# Shaping an antibody against a fungal carrier domain

A phenylalanine juts from a helix of the target, offering its broad, nonpolar ring to a binder. The target is the carrier domain of the L-2-aminoadipate reductase large subunit from Candida glabrata, and the binder is an antibody Fv. All structures and binding effects described here are computed predictions, and none has been measured.

Target sequence: SEFNQQEREIRDLWLECLPTKPTSISPEDSFFDLGGHSILATKMIFTVKKQLNVELPLGTIFKYPTIKAFAAEVSRLK

Starting design: VH: QVQLQQPGTELVNPGASLKMSCKTSGYSPTPFFIHWVKQTPGQGLEWIGAIIFDYGRASYSQKFKGKATLTTDTSSSTAYMQLSSLTSEDSAVYYCAREEDPYFAYWGQGTSVTVSS VL: QIVLTQSPSSLAVSVGEKVTLSCKSSQSLFDKILDKNGLAWYQQKSGRSPKLLLHWASTRESGVPDRFTGSGSGTDFTLTISSVKAEDLAVYYCQQMYANPLTFGGGTKLEIK

Numbering runs sequentially along each chain rather than following an antibody scheme. Binder residues are marked VH or VL.

That phenylalanine, target F62, initially meets VH P31, F33, I52 and Y55, while VL lies against target I39, T42 and K43. Each variant is made from and compared with the working design, the best one so far.

## VH F32Y + Y55H + R57Y

What follows from placing a tyrosine in CDR-H1 and a histidine and a tyrosine in CDR-H2?

Result: The variant is expected to be a stronger binder and becomes the working design. VH Y57 gives up arginine's salt bridge with target D33 to rest against target F32 and D33. VH H55 trades tyrosine's packing against target F62 and K63 for a hydrogen bond to the F62 backbone and contact with target P65. VH Y32 now grazes target F62, and VH T30 and P31 reach target K63. No single replacement can be credited.

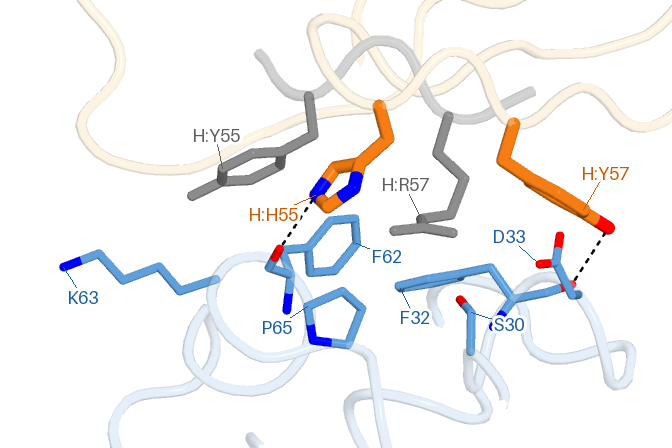
VH R57Y and Y55H near target F32, D33, F62 and P65, with old side chains gray, new ones orange and target residues blue. Each close-up shows one of several predicted models, with close polar atoms joined by dashes; the text counts only contacts that most of the models share.

## VH F33H + VL I33E

How do histidine and glutamate fare in place of two hydrophobic side chains?

Result: A much weaker binder is expected. VH F33 lies against target F32 and F62 in the working design, and VL I33 against target K43. The variant cannot be placed reliably on the target, so its contacts are unknown and lost nonpolar packing is only a possible cause.

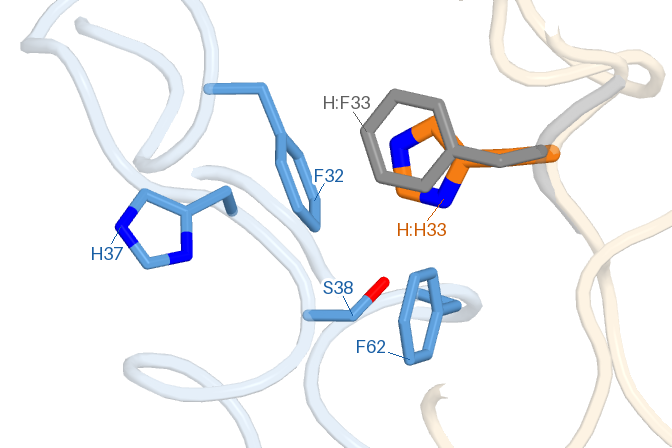
VH F33H with target F32, H37, S38 and F62.

## VH D101L

What happens when an aspartate in CDR-H3 becomes leucine?

Result: This replacement is expected to make a stronger binder, and it is carried forward. Aspartate only brushes target L58, whereas leucine settles against target S38, L58 and F62. VH I52 also picks up contact with target F62. This largely nonpolar patch probably suits a hydrocarbon better than a carboxylate, which is costly to remove from water.

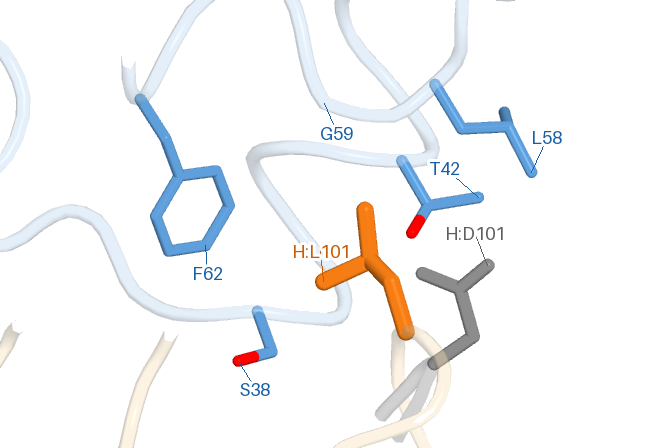
VH D101L with target S38, L58 and F62.

## VH L101E + VL N100Q

What is the effect of glutamate in CDR-H3 together with glutamine in CDR-L3?

Result: The pair is expected to give a far weaker binder. VH E101 keeps just a trace of contact with target L58, losing leucine's hold on S38 and F62. VH P102 also leaves target S38, and VL I33 leaves target K43. VL Q100 meets target H37 as asparagine does, so the glutamate is the likelier cause, though it is not isolated.

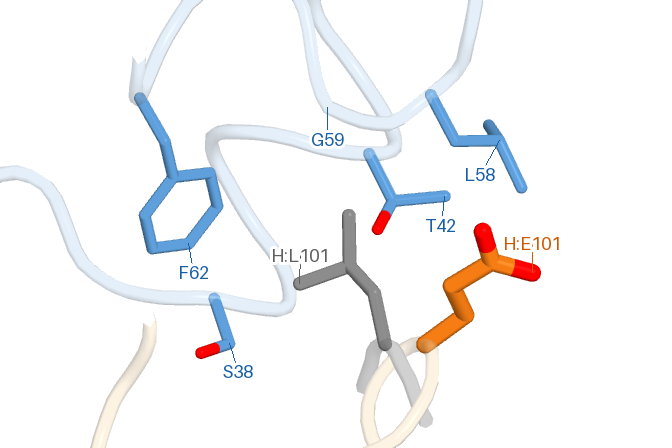
VH L101E with target S38, L58 and F62.

## VL M97Y + N100Q

Do an aromatic ring and a longer amide in CDR-L3 change the prediction?

Result: The variant is expected to be a comparable binder, and the working design stays. VL position 97 skims target I39 with either side chain, and VL position 100 still meets target H37. Glutamine's apparent harmlessness here adds to the suspicion on glutamate in the previous variant.

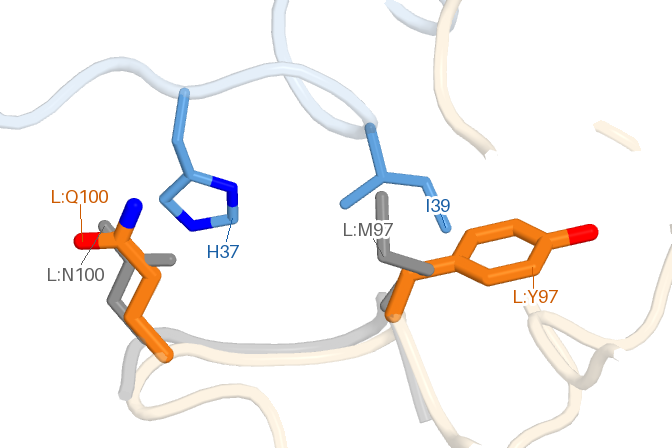
VL M97Y and N100Q with target H37 and I39.

## VH I52Q

How does glutamine compare with isoleucine in CDR-H2?

Result: With glutamine, the design is expected to be a much weaker binder. VH I52 presses against target F32 and F62, while glutamine loses the first and scarcely reaches the second. A branched hydrocarbon seems to fit these rings far better than a flexible, polar amide.

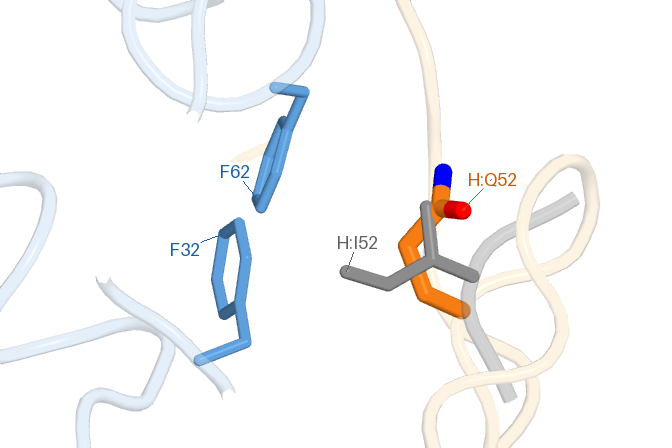
VH I52Q with target F32 and F62.

## VL N100A

What does shortening a CDR-L3 asparagine to alanine do?

Result: The expectation is a weaker binder. Asparagine's contact with target H37 dwindles to a faint touch, and VH I52 loses target F62. Since asparagine and glutamine both reach the histidine, alanine is probably too short.

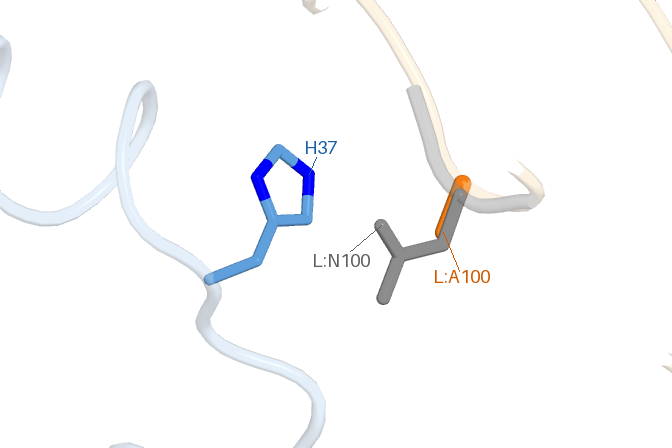
VL N100A with target H37.

## VH F104L + VL M97Y

What if the CDR-L3 tyrosine is paired with a leucine in CDR-H3?

Result: This combination is expected to be a stronger binder, and both replacements join the working design. VL Y97 now rests against target I39, which methionine only skims. VH position 104 has no stable target contact before or after, so any effect there is presumably indirect, perhaps through loop shape. The two contributions cannot be separated.

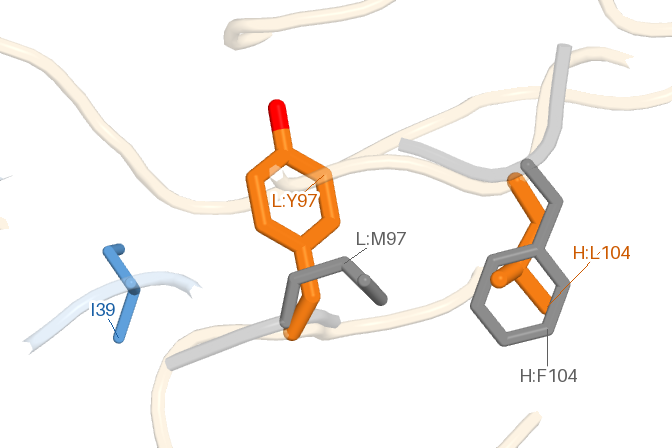
VL M97Y and VH F104L with target I39.

## VH L101D

How does the original CDR-H3 aspartate fare in this new setting?

Result: The reversion is expected to be a weaker binder. Aspartate hydrogen-bonds to target T42 and still meets F62, but lacks leucine's contacts with target S38 and L58. Even with VH T30 gaining target K63, the new bond apparently does not repay the lost packing.

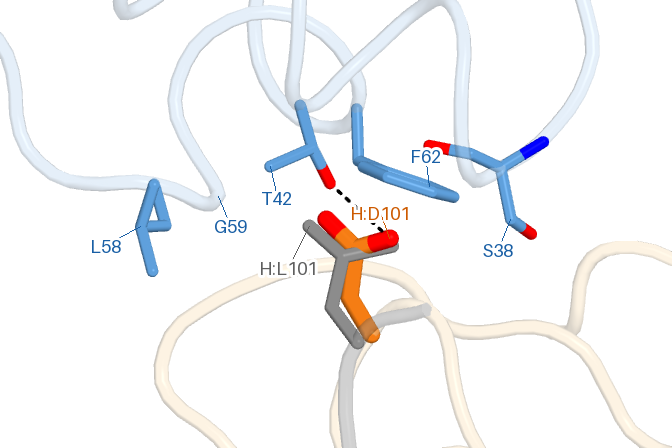
VH L101D with target S38, T42, L58 and F62.

## VL D31W + L34V

What comes of enlarging one CDR-L1 side chain while shrinking another?

Result: A far weaker binder is expected. VL W31 spreads across target I39, T42 and K43 but forfeits aspartate's salt bridge with K43. VL V34 retains only target F46, where leucine also covers I39, T42 and K43.

Elsewhere, VH F33 shifts from target F32 to S38, VH P31 loses target K63, VH P102 loses target S38, and VL I33 gains target F46. The missing charge pair, the shorter side chain or both could be responsible.

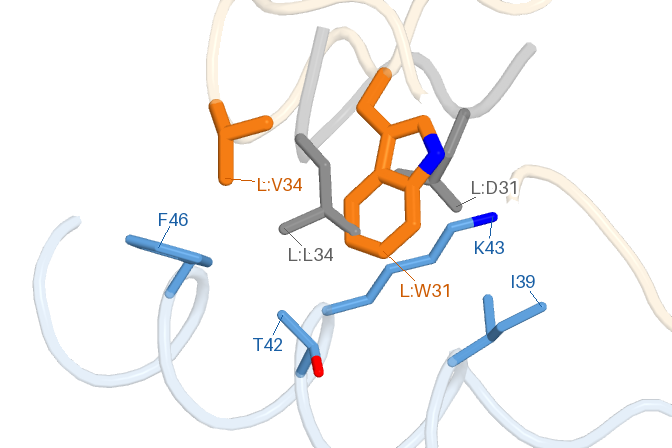
VL D31W and L34V with target I39, T42, K43 and F46.

## VH I34M + H55Y + P102T

How does the design respond to a replacement in each VH loop?

Result: It is expected to become a weaker binder. VH position 34 still makes no lasting target contact, and VH T102 meets target S38 and I39 as proline does. VH Y55 hydrogen-bonds to target S30 and touches P65, whereas histidine by now only grazes target F62.

VH L101 gains a backbone hydrogen bond to target S38 but stops packing against S38 and F62, and VH I52 also loses target F62. Looser packing around that ring may outweigh the added bonds.

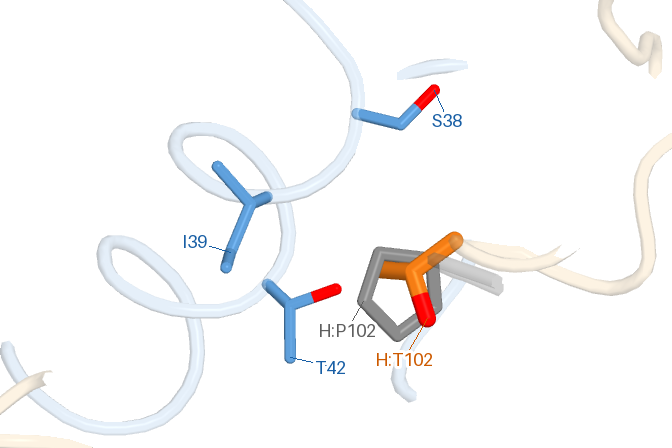
VH P102T with target S38, I39 and T42.

## VH L101D + VL Y98F

What happens when the CDR-H3 aspartate comes with removal of a CDR-L3 hydroxyl?

Result: Together they are expected to yield a weaker binder. VH D101 keeps target F62 but gives up S38 and L58. Either ring at VL position 98 makes only glancing contact with target H37 and I39. The outcome resembles that of VH L101D alone, which is probably enough to explain it.

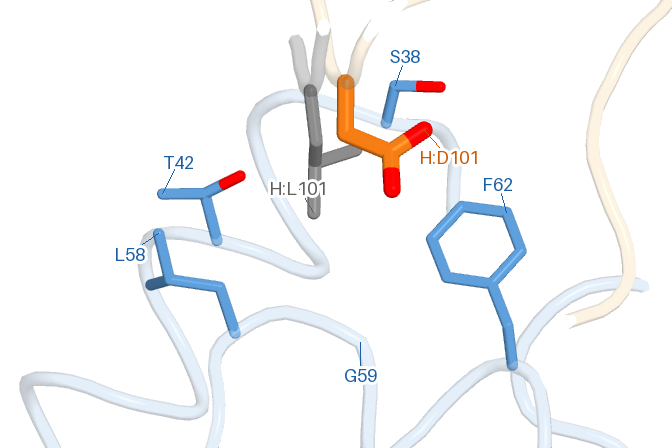
VH L101D with target S38, T42, L58 and F62.

## VL Y97L

How does leucine compare with the tyrosine adopted in CDR-L3?

Result: The variant is expected to be neither a stronger nor a weaker binder, so tyrosine stays. Contact with target I39 becomes marginal at no evident cost. The ring therefore seems dispensable, and the gain from VH F104L + VL M97Y should not be assigned to it alone.

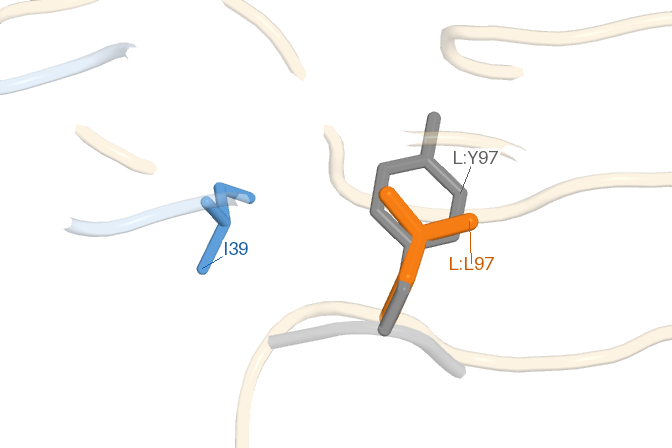
VL Y97L with target I39.

## VL I33Y + D35N

What do an added ring and a neutralized charge do in CDR-L1?

Result: The design is expected to be a weaker binder. VL Y33 keeps isoleucine's contact with target K43, adds F46 and T47, and hydrogen-bonds to T47. VL position 35 has no persistent target contact in either form. VH H55 gains target P65, while VL Y97 loses target I39. These contacts do not readily explain the decline.

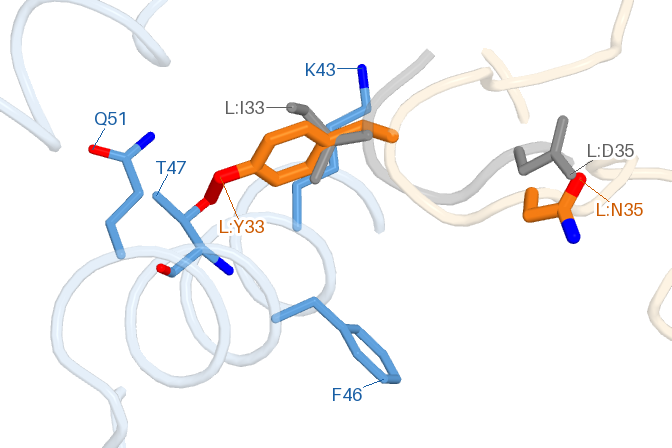
VL I33Y and D35N with target K43, F46 and T47.

## VH P31A + Y32A + Y57F

What is the effect of two alanines in CDR-H1 and a phenylalanine in CDR-H2?

Result: A binder of about equal strength is expected, and the working design is unchanged. VH A31 only brushes target G59 and F62, where proline sits against F62 and K63. VH position 32 still grazes target F62. VH F57 stays against target F32 and D33 but lacks the hydrogen bond that tyrosine now makes to the target F32 backbone. That bond and the proline's packing appear inessential, unless the replacements offset one another.

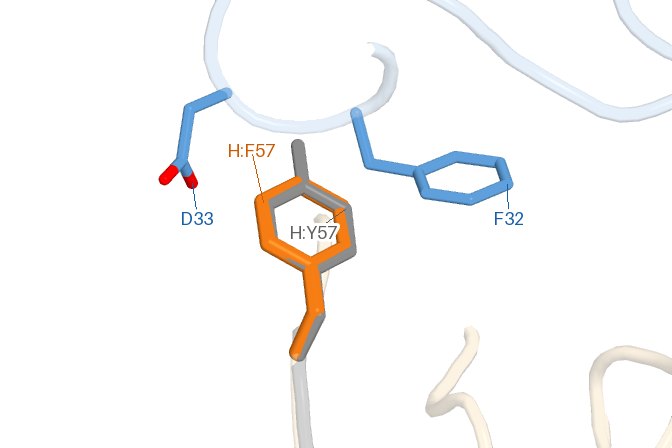
VH Y57F with target F32 and D33.

## VH Y32H + VH L101F + VL I33T

How does phenylalanine in CDR-H3 fare alongside histidine in CDR-H1 and threonine in CDR-L1?

Result: This variant is expected to be a weaker binder. VH F101 adds target A41 and T42 to leucine's contacts, and VL T33 keeps target K43 while adding F46. VH H32 loses tyrosine's faint touch on target F62, and VH P31 loses target K63. VH Y57 gains target S30 but drops its hydrogen bond to the target F32 backbone. The bulkier ring may shift the loops, or threonine may be too polar, but neither cause is isolated.

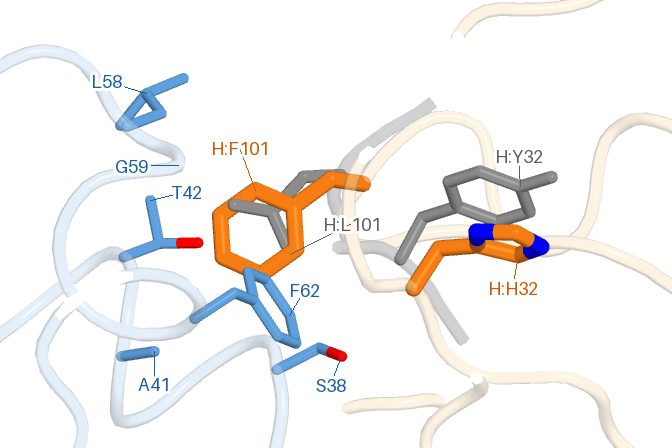
VH L101F and Y32H with target S38, A41, T42, L58 and F62.

## VL I33N

What does a small amide do in place of the CDR-L1 isoleucine?

Result: Asparagine is expected to make a weaker binder. It still meets target K43, but VL D31 no longer packs against that lysine. Isoleucine may better complement the lysine's hydrocarbon stem, which would also fit the variants carrying the more polar tyrosine and threonine here.

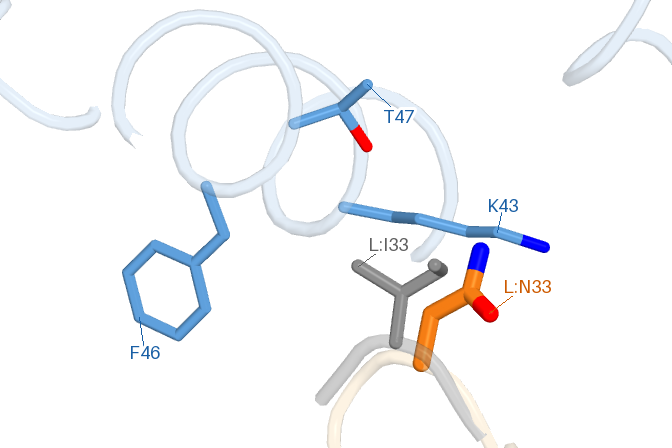
VL I33N with target K43, F46 and T47.

## VL L34F

How does phenylalanine compare with leucine in CDR-L1?

Result: A much weaker binder is expected. Both side chains meet target I39, T42, K43 and F46. VH F33 gains target H37, and VH Y57 loses its hydrogen bond to the target F32 backbone, changes that hardly explain so large a drop. Given the earlier valine variant, this site may need leucine's particular size and shape.

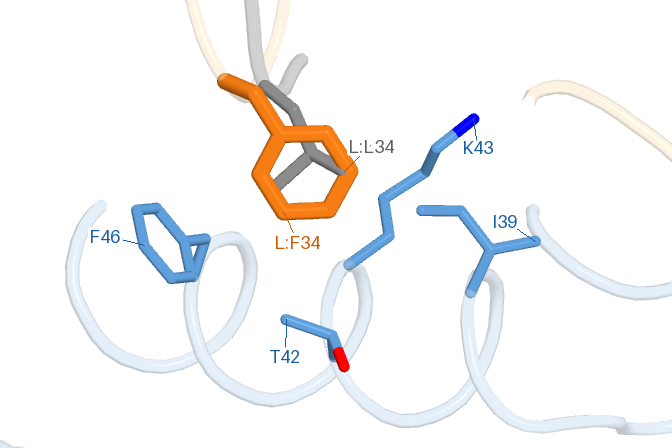
VL L34F with target I39, T42, K43 and F46.

## The final design

The best design carries VH F32Y + Y55H + R57Y + D101L + F104L and VL M97Y. It is expected to be a far stronger binder than the starting design, with moderate confidence in the modelled interface.

Final sequence: VH: QVQLQQPGTELVNPGASLKMSCKTSGYSPTPYFIHWVKQTPGQGLEWIGAIIFDHGYASYSQKFKGKATLTTDTSSSTAYMQLSSLTSEDSAVYYCAREELPYLAYWGQGTSVTVSS VL: QIVLTQSPSSLAVSVGEKVTLSCKSSQSLFDKILDKNGLAWYQQKSGRSPKLLLHWASTRESGVPDRFTGSGSGTDFTLTISSVKAEDLAVYYCQQYYANPLTFGGGTKLEIK

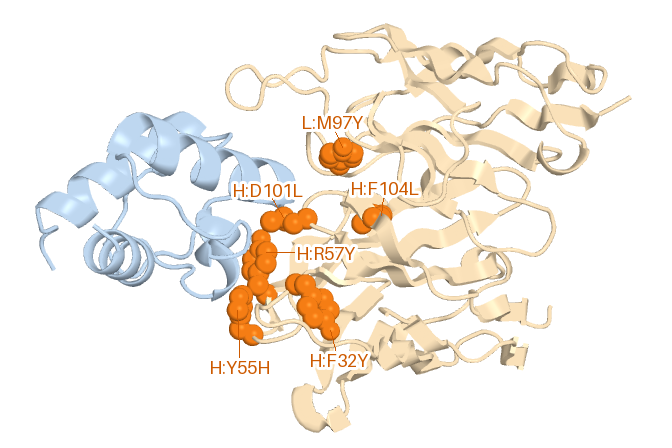
The whole final complex, with the target pale blue, the binder pale orange and side chains that differ from the start as orange spheres.

## What this target wants from a binder

The predictions favor nonpolar side chains around target F32, L58 and F62: isoleucine at VH 52, leucine at VH 101 and probably phenylalanine at VH 33. An aromatic ring at VH 57 appears to suit target F32 and D33, with or without a hydroxyl.

Along the target helix bearing I39, K43 and F46, they favor isoleucine at VL 33 and leucine at VL 34, probably supported by the salt bridge from VL D31 to target K43. VL 100 does best with a side chain that reaches target H37, such as asparagine. VH E99 hydrogen-bonds to target S38, and VH P102 and VL W56 rest against target I39, but their individual contributions are untested. VL 97 and, less certainly, VH 31 and 32 tolerate change.

The predictions disfavor acidic residues at VH 101, polar replacements at VH 52 or VL 33, a bulky ring at VL 34 and alanine at VL 100. Extra contacts or hydrogen bonds do not by themselves signal a stronger predicted binder, and well-fitted nonpolar packing appears to be the better guide.